# Changes to a minibinder against a bacterial ACT domain-containing protein

The target was a bacterial ACT domain-containing protein.

Target sequence: MYSPDIAHAKSRRLLTLELLVGPLAICRLPSDAAIPTWASGGPLLAIVRTKGELSITCAEELMPPTLDASRDWRALALRGPFDHGLVGVLLEVAEPLARAKVSIMPIATYDTDYVLVRTMQLPLAVATLRAAGHTVLADAPLPGRTSVTSPL

Starting binder sequence: LRIKRDTVIMMDKNGTIWIYHFTFFDYDDGDTEVPYIYITLDKDGIAELYDQNDNLLARRDLSQ

Computed backbone of the complex, before any changes:
């Protein structure tokens, strides 16, 4: 007898995700802009230049507060490293989040992926990933804040 | 249909505790619904209960 639940479970990969400290912000600069000096630190710095833009993701505290930016993001790091030939690693995270209506912005690196979620959706994202069987680690608080992530 | 529940507790930078209770309804066709409620408890001991649309359902002063 064939069971659809068995077929779906057969290819599932259970992951460990780690919540990075503090909120991130994403800004868009002209494609020919110089990389600002404030784009230089924090738990995650992503700089992507295309012909259409210079996109910078970094700790929100480092980004000038008057700059027009998409703010209040949190990053979940997939605990890697992963072989580049490995298939479906990001999908194991993205699919349950999409089913739960959690918007994401992924960032891929040599070793792994980072999945950014809006701070307001972080509790739902954590619960969703746990319900899918993943482990989500949230470590000690940043200086000047409490031990849990903020839906600010 | 599968049903799962989880509670997630978080604190914000102002010391307010946020307590979310999620119920997952996973239907056989692949659809998922996740109704939830949440409680805030601020540093002054004020507890508030909200639905998922941010409607205030109840408020209590627990400091007394």
């Amino acid at each position: 007898m064939y069971s659809p639940d068995i077929a779906h479970a057969k290819s599932r990969r259970l992951l460990t995700l780690e919540l990075l400290v503090g909120p991130l912000a994403i800004c868009r600069l002209p494609s020919d802009a110089a990389i600002p000096t404030w784009a230089s630190g924090g738990p995650l710095l992503a700089i992507v230049r295309t012909k259409g833009e210079l996109s910078i993701t970094c700790a929100e505290e480092l980004m000038p507060p008057t700059l027009d930016a998409s703010r209040d993001w949190r990053a979940l790091a997939l605990r890697g490293p992963f072989d580049h030939g490995l298939v479906g690693v990001l999908l194991e995270v993205a699919e349950p989040l999409a089913r739960a209506k959690v918007s994401i912005m992924p960032i891929a690196t040599y070793d792994t992926d980072y999945v950014l979620v809006r701070t307001m959706q972080l509790p739902l994202a954590v619960a969703t990933l746990r319900a899918a069987g993943h482990t989500v680690l949230a470590d000690a608080p940043l200086p000047g804040r409490t031990s849990v992530t903020s839906p600010l | 249909l599968r049903i799962k529940r989880d509670t997630v507790i978080m604190m914000d930078k102002n010391g307010t505790i946020w307590i979310y209770h999620f119920t997952f309804f996973d239907y056989d066709d692949g659809d998922t619904e996740v109704p939830y409620i949440y409680i805030t408890l601020d540093k002054d001991g004020i507890a508030e209960l909200y639905d998922q649309n941010d409607n205030l359902l109840a408020r209590r002063d627990l400091s007394q």

All structures and binding effects are computed estimates that only experiments could confirm.

## F24W+V34F

Predicted affinity decreased sharply with F24W+V34F. In the starting binder, Phe24 lay against the target's helical Ala127, Thr128 and Ala131, and Val34 against its Ala100 and Leu124. The variant could not be placed reliably, perhaps because the two enlarged side chains crowded this surface. The starting design remained the parent.

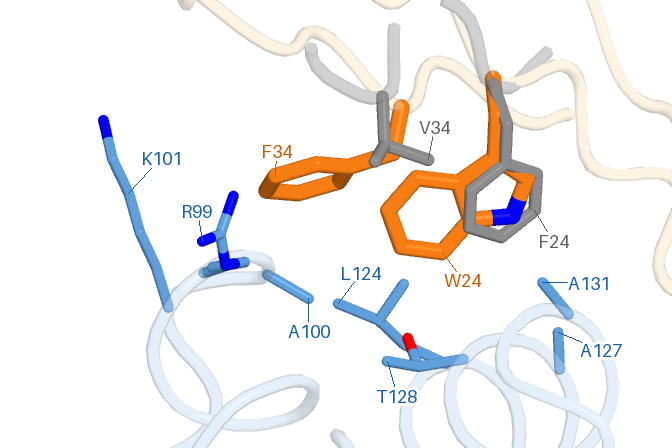
F24W+V34F near target Ala100, Leu124 and Ala127, with old side chains gray, new ones orange and target residues blue. Dashes in these pictures mark polar contacts in a single prediction; the description keeps to bonds found in a majority of the models.

## I9V+T32L

I9V+T32L increased predicted affinity and became the parent. On the binder's third strand, Leu32 retained threonine's contact with target Arg99 and also reached Ala100, while binder Asp26 gained a salt bridge to Arg99. Binder position 9 had no stable contact before or after. Leucine plausibly suited the nonpolar stem of the arginine, although neither change was tested alone.

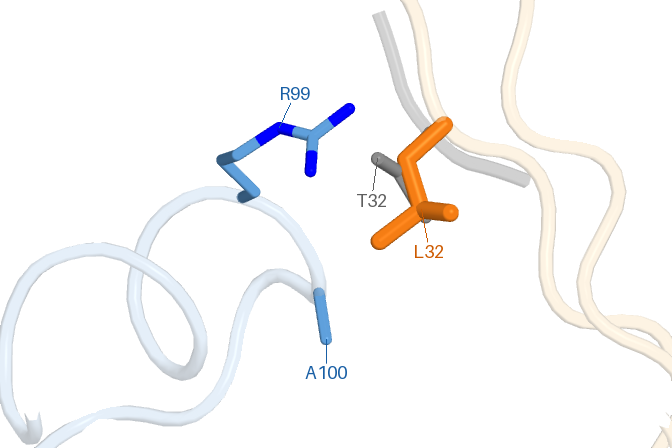
T32L beside target Arg99 and Ala100.

## K4M+M11Q+W18T+V34I

Predicted affinity increased with K4M+M11Q+W18T+V34I, and all four changes were carried forward. Binder Met4 still touched target Ala131, without lysine's hydrogen bond. Binder Gln11 grazed target Ala140 instead of residues 148–151, and Thr18 gave up tryptophan's contact with target Leu152. The larger Ile34 added target Ala100 to its contact with Leu124.

The binder also shifted, so that its Val9 backbone formed hydrogen bonds with Asp139 and Ala140 in a target loop. This attachment may have outweighed the lost contacts, but no single change could be credited.

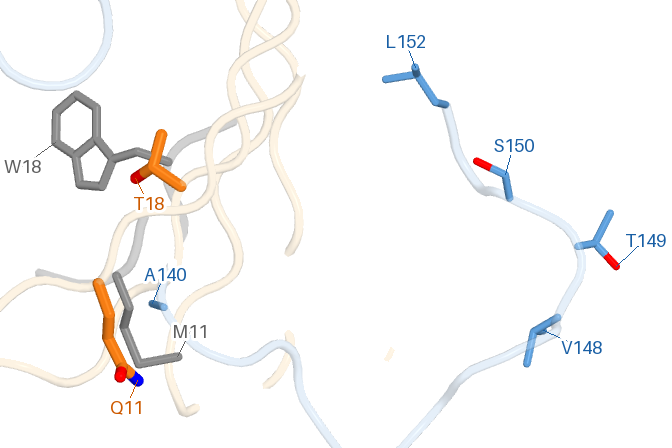
M11Q+W18T with target Ala140, Val148 and Leu152.

## D6E+V8H+I17Y+G30D

D6E+V8H+I17Y+G30D caused a large decrease in predicted affinity. In the parent, Asp6 formed a salt bridge with target Arg130, Val8 sat against target Pro123, Val126 and Ala127, Ile17 met target Pro143, and the Gly30 backbone hydrogen-bonded to target Arg99. No dependable complex emerged for the variant. A bulky, polar histidine in valine's nonpolar site was one of several possible causes.

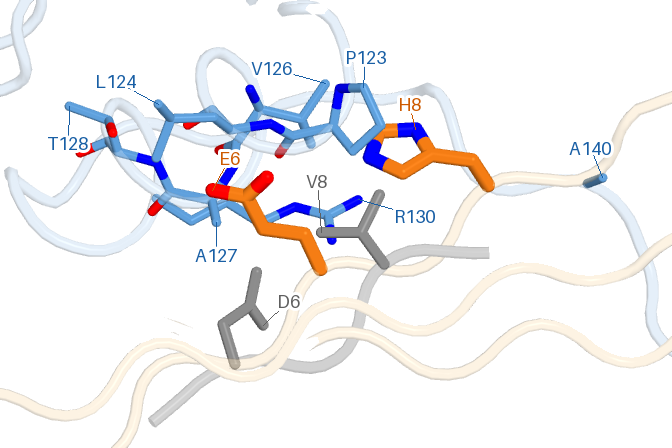
D6E+V8H overlaid on the parent's pose, near target Pro123, Val126, Ala127 and Arg130.

## L32T+I34V

With L32T+I34V, which restored two starting residues, predicted affinity decreased greatly. Binder Thr32 only brushed target Arg99 and Lys101, and Val34 kept target Leu124 but lost Ala100. The binder's Asp26 salt bridge and Val9 packing against target Ala140 also disappeared. The larger aliphatic pair therefore seemed to support contacts beyond its own patch.

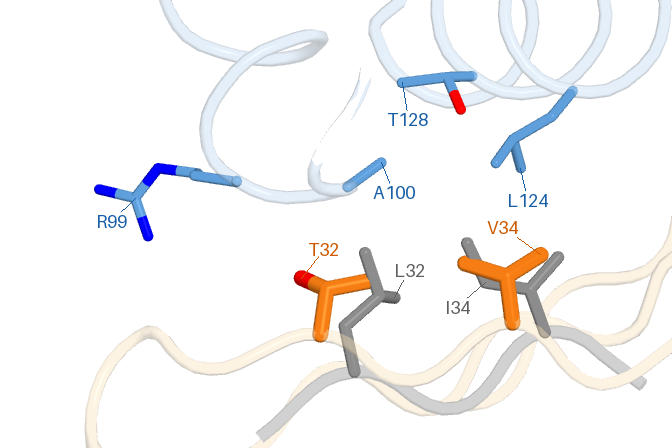
L32T+I34V beside target Arg99, Ala100 and Leu124.

## H21F+D31E+L32Q+I34W

This round introduced H21F+D31E+L32Q+I34W, and predicted affinity decreased. Binder positions 21 and 31 made little or no contact in either form, and Gln32 still met target Arg99. Binder Trp34 kept isoleucine's contacts and spread onto target Ala127, Thr128 and Ala131, while binder Phe24 lost Ala127 and Thr128. The tryptophan apparently competed with its neighbour for surface that was already covered.

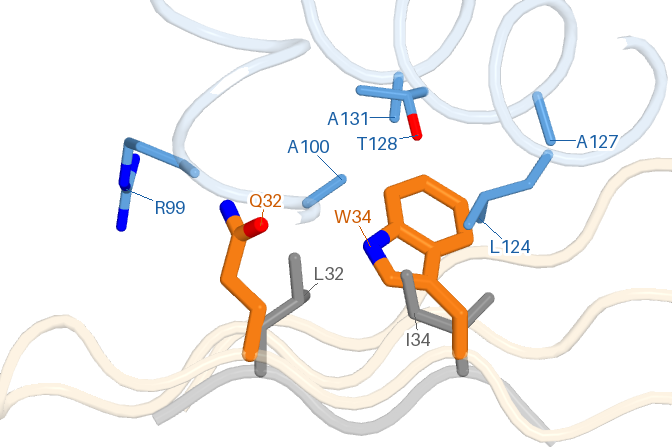
L32Q+I34W with target Arg99, Leu124, Ala127 and Thr128.

## I17V+Y20E

A decrease in predicted affinity followed I17V+Y20E. On the binder's second strand, the shorter Val17 no longer reached target Pro143, and Glu20 replaced an aromatic ring with a charged side chain against target Pro123. Binder Val9 also lost its hydrogen bonds to the target loop, suggesting that second-strand packing helped hold that loop in place.

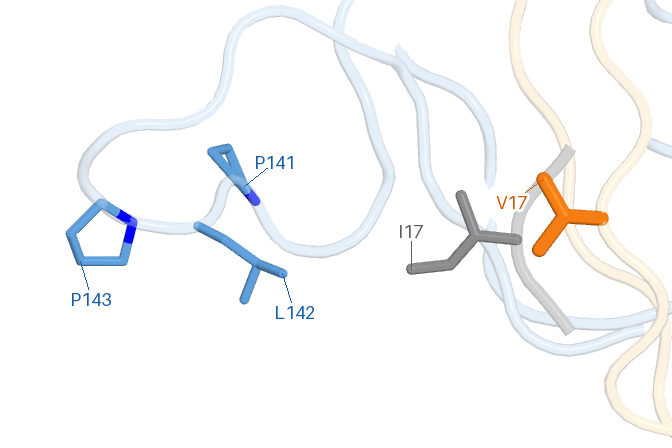
I17V near target Pro141, Leu142 and Pro143.

## V8A+H21R

Predicted affinity decreased steeply for V8A+H21R. Binder Ala8 retained target Pro123 but lost Val126 and Ala127, while position 21 still had no stable contact. The binder also lost the links from its Asp6, Val9 and Ile17 to target Arg130, Asp139 and Pro143, respectively. Removing valine's branches probably loosened the first strand, although the added arginine could have contributed.

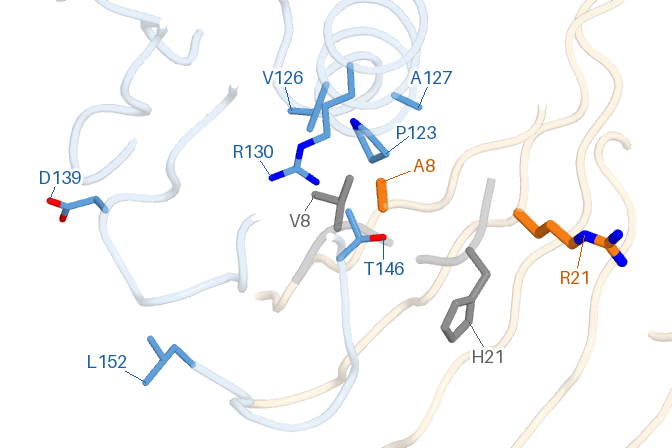
V8A+H21R with target Pro123, Val126, Ala127 and Arg130.

## V9F+F24M

V9F+F24M markedly decreased predicted affinity. Binder Val9 had hydrogen-bonded to the target loop and nestled against its Ala140 and Leu142, whereas Phe9 merely skimmed target residues 147–149. Binder Met24 lost phenylalanine's contact with target Ala127. The binder moved, gaining contacts with target Val148, Ser150 and Pro151 but losing Leu142 and Pro143. The ring at position 9 may have been too large for the original arrangement.

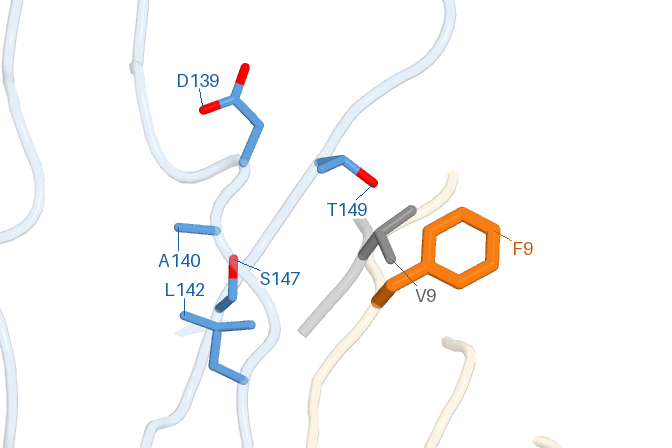
V9F with target Asp139, Ala140, Leu142 and Ser147.

## Y20F+G30D+I34S+R60W

The changes Y20F+G30D+I34S+R60W brought a large decrease in predicted affinity, with no reliable binding mode. In the parent, Tyr20 touched target Pro123, Gly30 bonded to target Arg99, Ile34 covered target Ala100 and Leu124, and Arg60 had no lasting contact. A small, polar serine would cover that nonpolar patch poorly, and replacing glycine might strain the backbone, but these effects could not be separated.

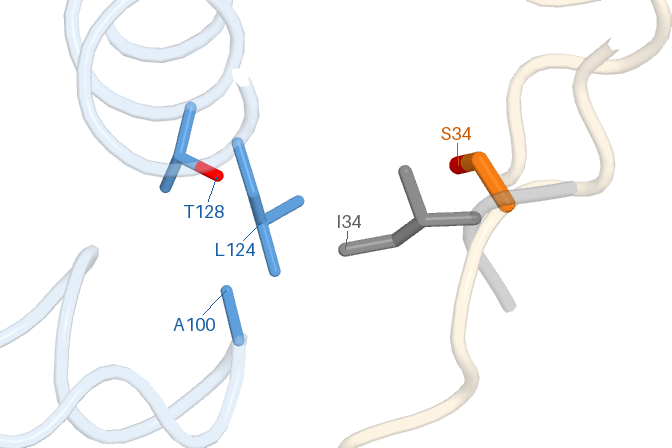
I34S superimposed on the parent's pose, beside target Ala100, Leu124 and Thr128.

## D6K+G30S

After D6K+G30S, predicted affinity decreased strongly, and the binder's position became uncertain. Lysine put a positive charge where binder Asp6 had paired with target Arg130, making repulsion plausible. Serine might also have disturbed the bond from the binder's Gly30 backbone to target Arg99.

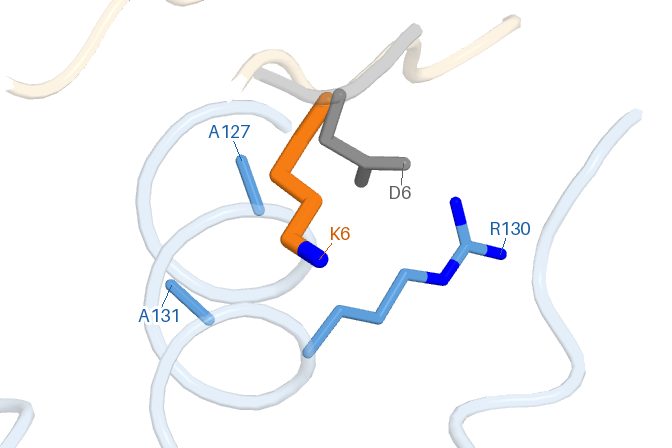
D6K laid onto the parent's pose, near target Ala127, Arg130 and Ala131.

## D6V+Q11E

D6V+Q11E decreased predicted affinity sharply and yielded no trustworthy complex. Valine could not form the salt bridge between binder Asp6 and target Arg130. Binder Gln11 had lightly touched target Ala140, so glutamate may have brought an unfavourable charge near target Asp139. This round alone could not assign the loss to either change.

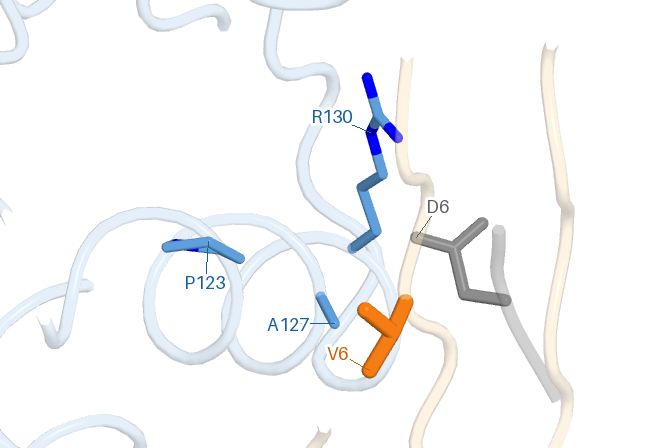
D6V overlaid on the parent's pose, with target Pro123, Ala127 and Arg130.

## F22L+L32A+R60G

A large decrease in predicted affinity accompanied F22L+L32A+R60G. Binder Phe22 had spanned target Pro123, Leu124 and Ala127, and Leu32 had rested on target Arg99. The variant had no well-defined placement. Both smaller side chains probably covered less surface, while glycine at position 60, which had made no stable contact, might have destabilized the binder's fifth strand.

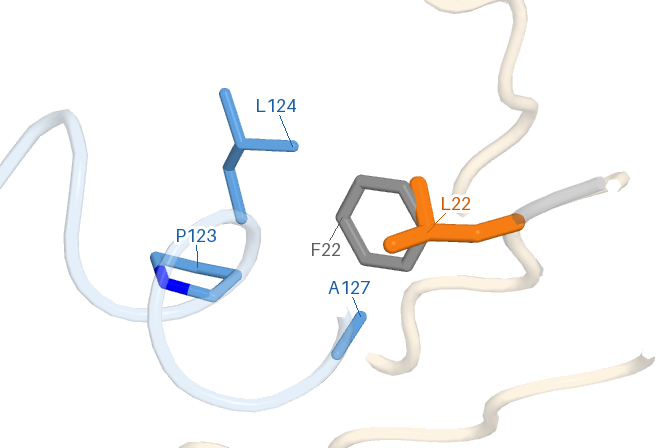
F22L placed on the parent's pose, beside target Pro123, Leu124 and Ala127.

## D6Y+Y20F+F24Y+I37L

Predicted affinity decreased greatly with D6Y+Y20F+F24Y+I37L, and the new contacts could not be established. In the parent, Asp6 paired with target Arg130, Tyr20 and Phe24 lay along the same target helix, and Ile37 had no consistent partner. Tyrosine may have been too bulky at position 6, or its hydroxyl poorly accommodated at position 24.

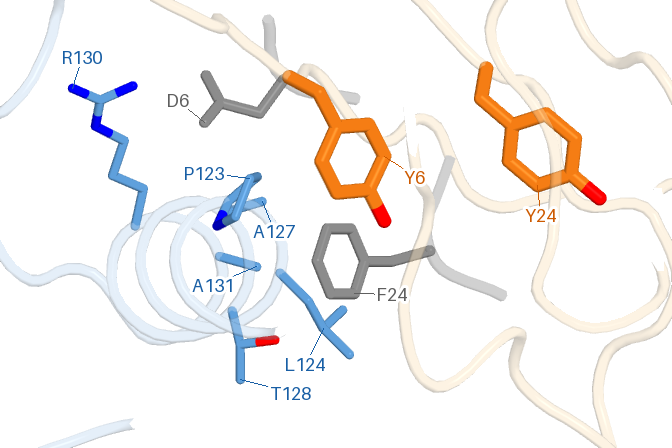
D6Y+F24Y superimposed on the parent's pose, near target Ala127, Thr128, Arg130 and Ala131.

## D6V+K13S+P35E

With D6V+K13S+P35E, predicted affinity increased, and the variant became the parent. Binder Val6 exchanged the salt bridge for packing against target Ala127, Arg130 and Ala131, although binder Val8 lost target Pro123. Binder positions 13, in a loop, and 35, on the third strand, made no stable contact before or after, so contacts did not explain any contribution from them.

Compact nonpolar packing thus appeared able to replace the charge pair. The contrast with D6V+Q11E suggested that Q11E had been harmful, that K13S or P35E helped here, or both.

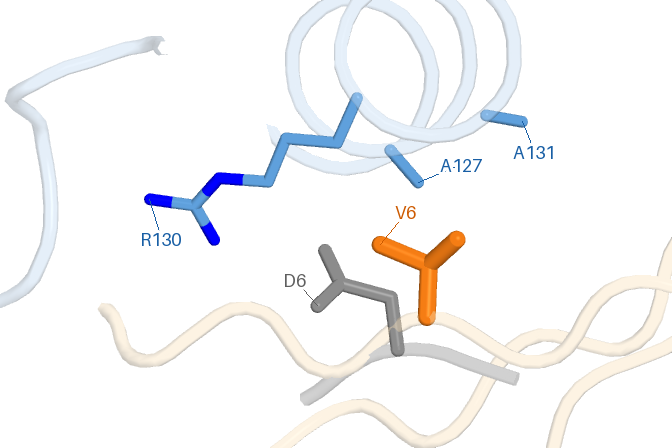
D6V beside target Ala127, Arg130 and Ala131.

## V9I+L41A

V9I+L41A led to a steep decrease in predicted affinity and left no reliable pose. Binder Val9 had fitted against target Asp139, Ala140 and Leu142, while Leu41 only grazed target Pro143. Isoleucine, tolerated in the starting design, may have fitted poorly once the loop was engaged. Alternatively, alanine may have weakened the binder's own packing.

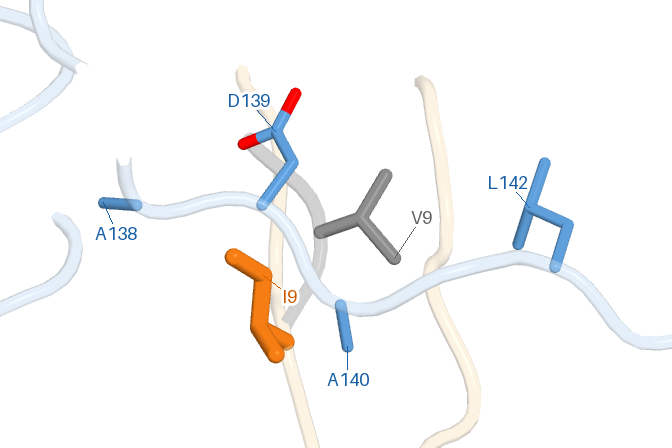
V9I laid onto the parent's pose, near target Asp139, Ala140 and Leu142.

## The final design and the target's preferences

The best design combined K4M+D6V+I9V+M11Q+K13S+W18T+T32L+V34I+P35E. Its interface was modelled with confidence, and its predicted affinity was far higher than that of the starting design.

Final binder sequence: LRIMRVTVVMQDSNGTITIYHFTFFDYDDGDLEIEYIYITLDKDGIAELYDQNDNLLARRDLSQ

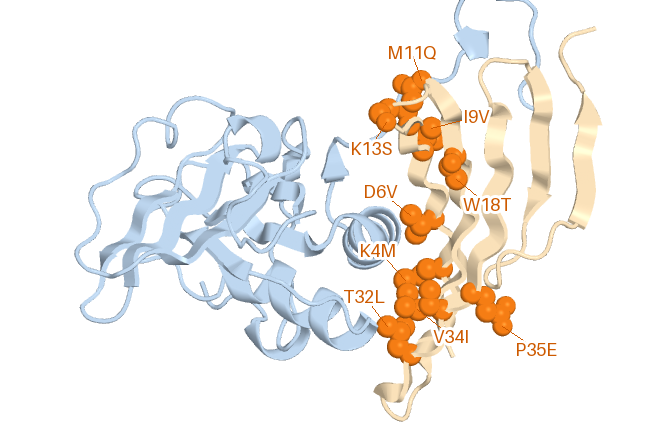
The final complex, with the target pale blue, the binder pale orange and side chains that differ from the start as orange spheres.

The predictions favored closely fitted nonpolar side chains over the target helix from Leu122 to Ala131: valines at binder positions 6 and 8, methionines at 4 and 10, and aromatic rings at 20, 22 and 24. Around target Arg99 and Ala100, they favored binder Leu32 and Ile34, supported by the Asp26 salt bridge and the Gly30 backbone hydrogen bond. Target Asp139 to Pro143 was best engaged by the binder's compact Val9 and its backbone, with Ile17 and Ile19 alongside.

The predictions argued against shrinking binder positions 8, 17, 22, 32 or 34, placing large rings at 9 or 34, replacing Phe24 or Gly30, and introducing a positive charge at 6 or a negative one at 11. Because every round combined changes, each of these preferences remained an inference.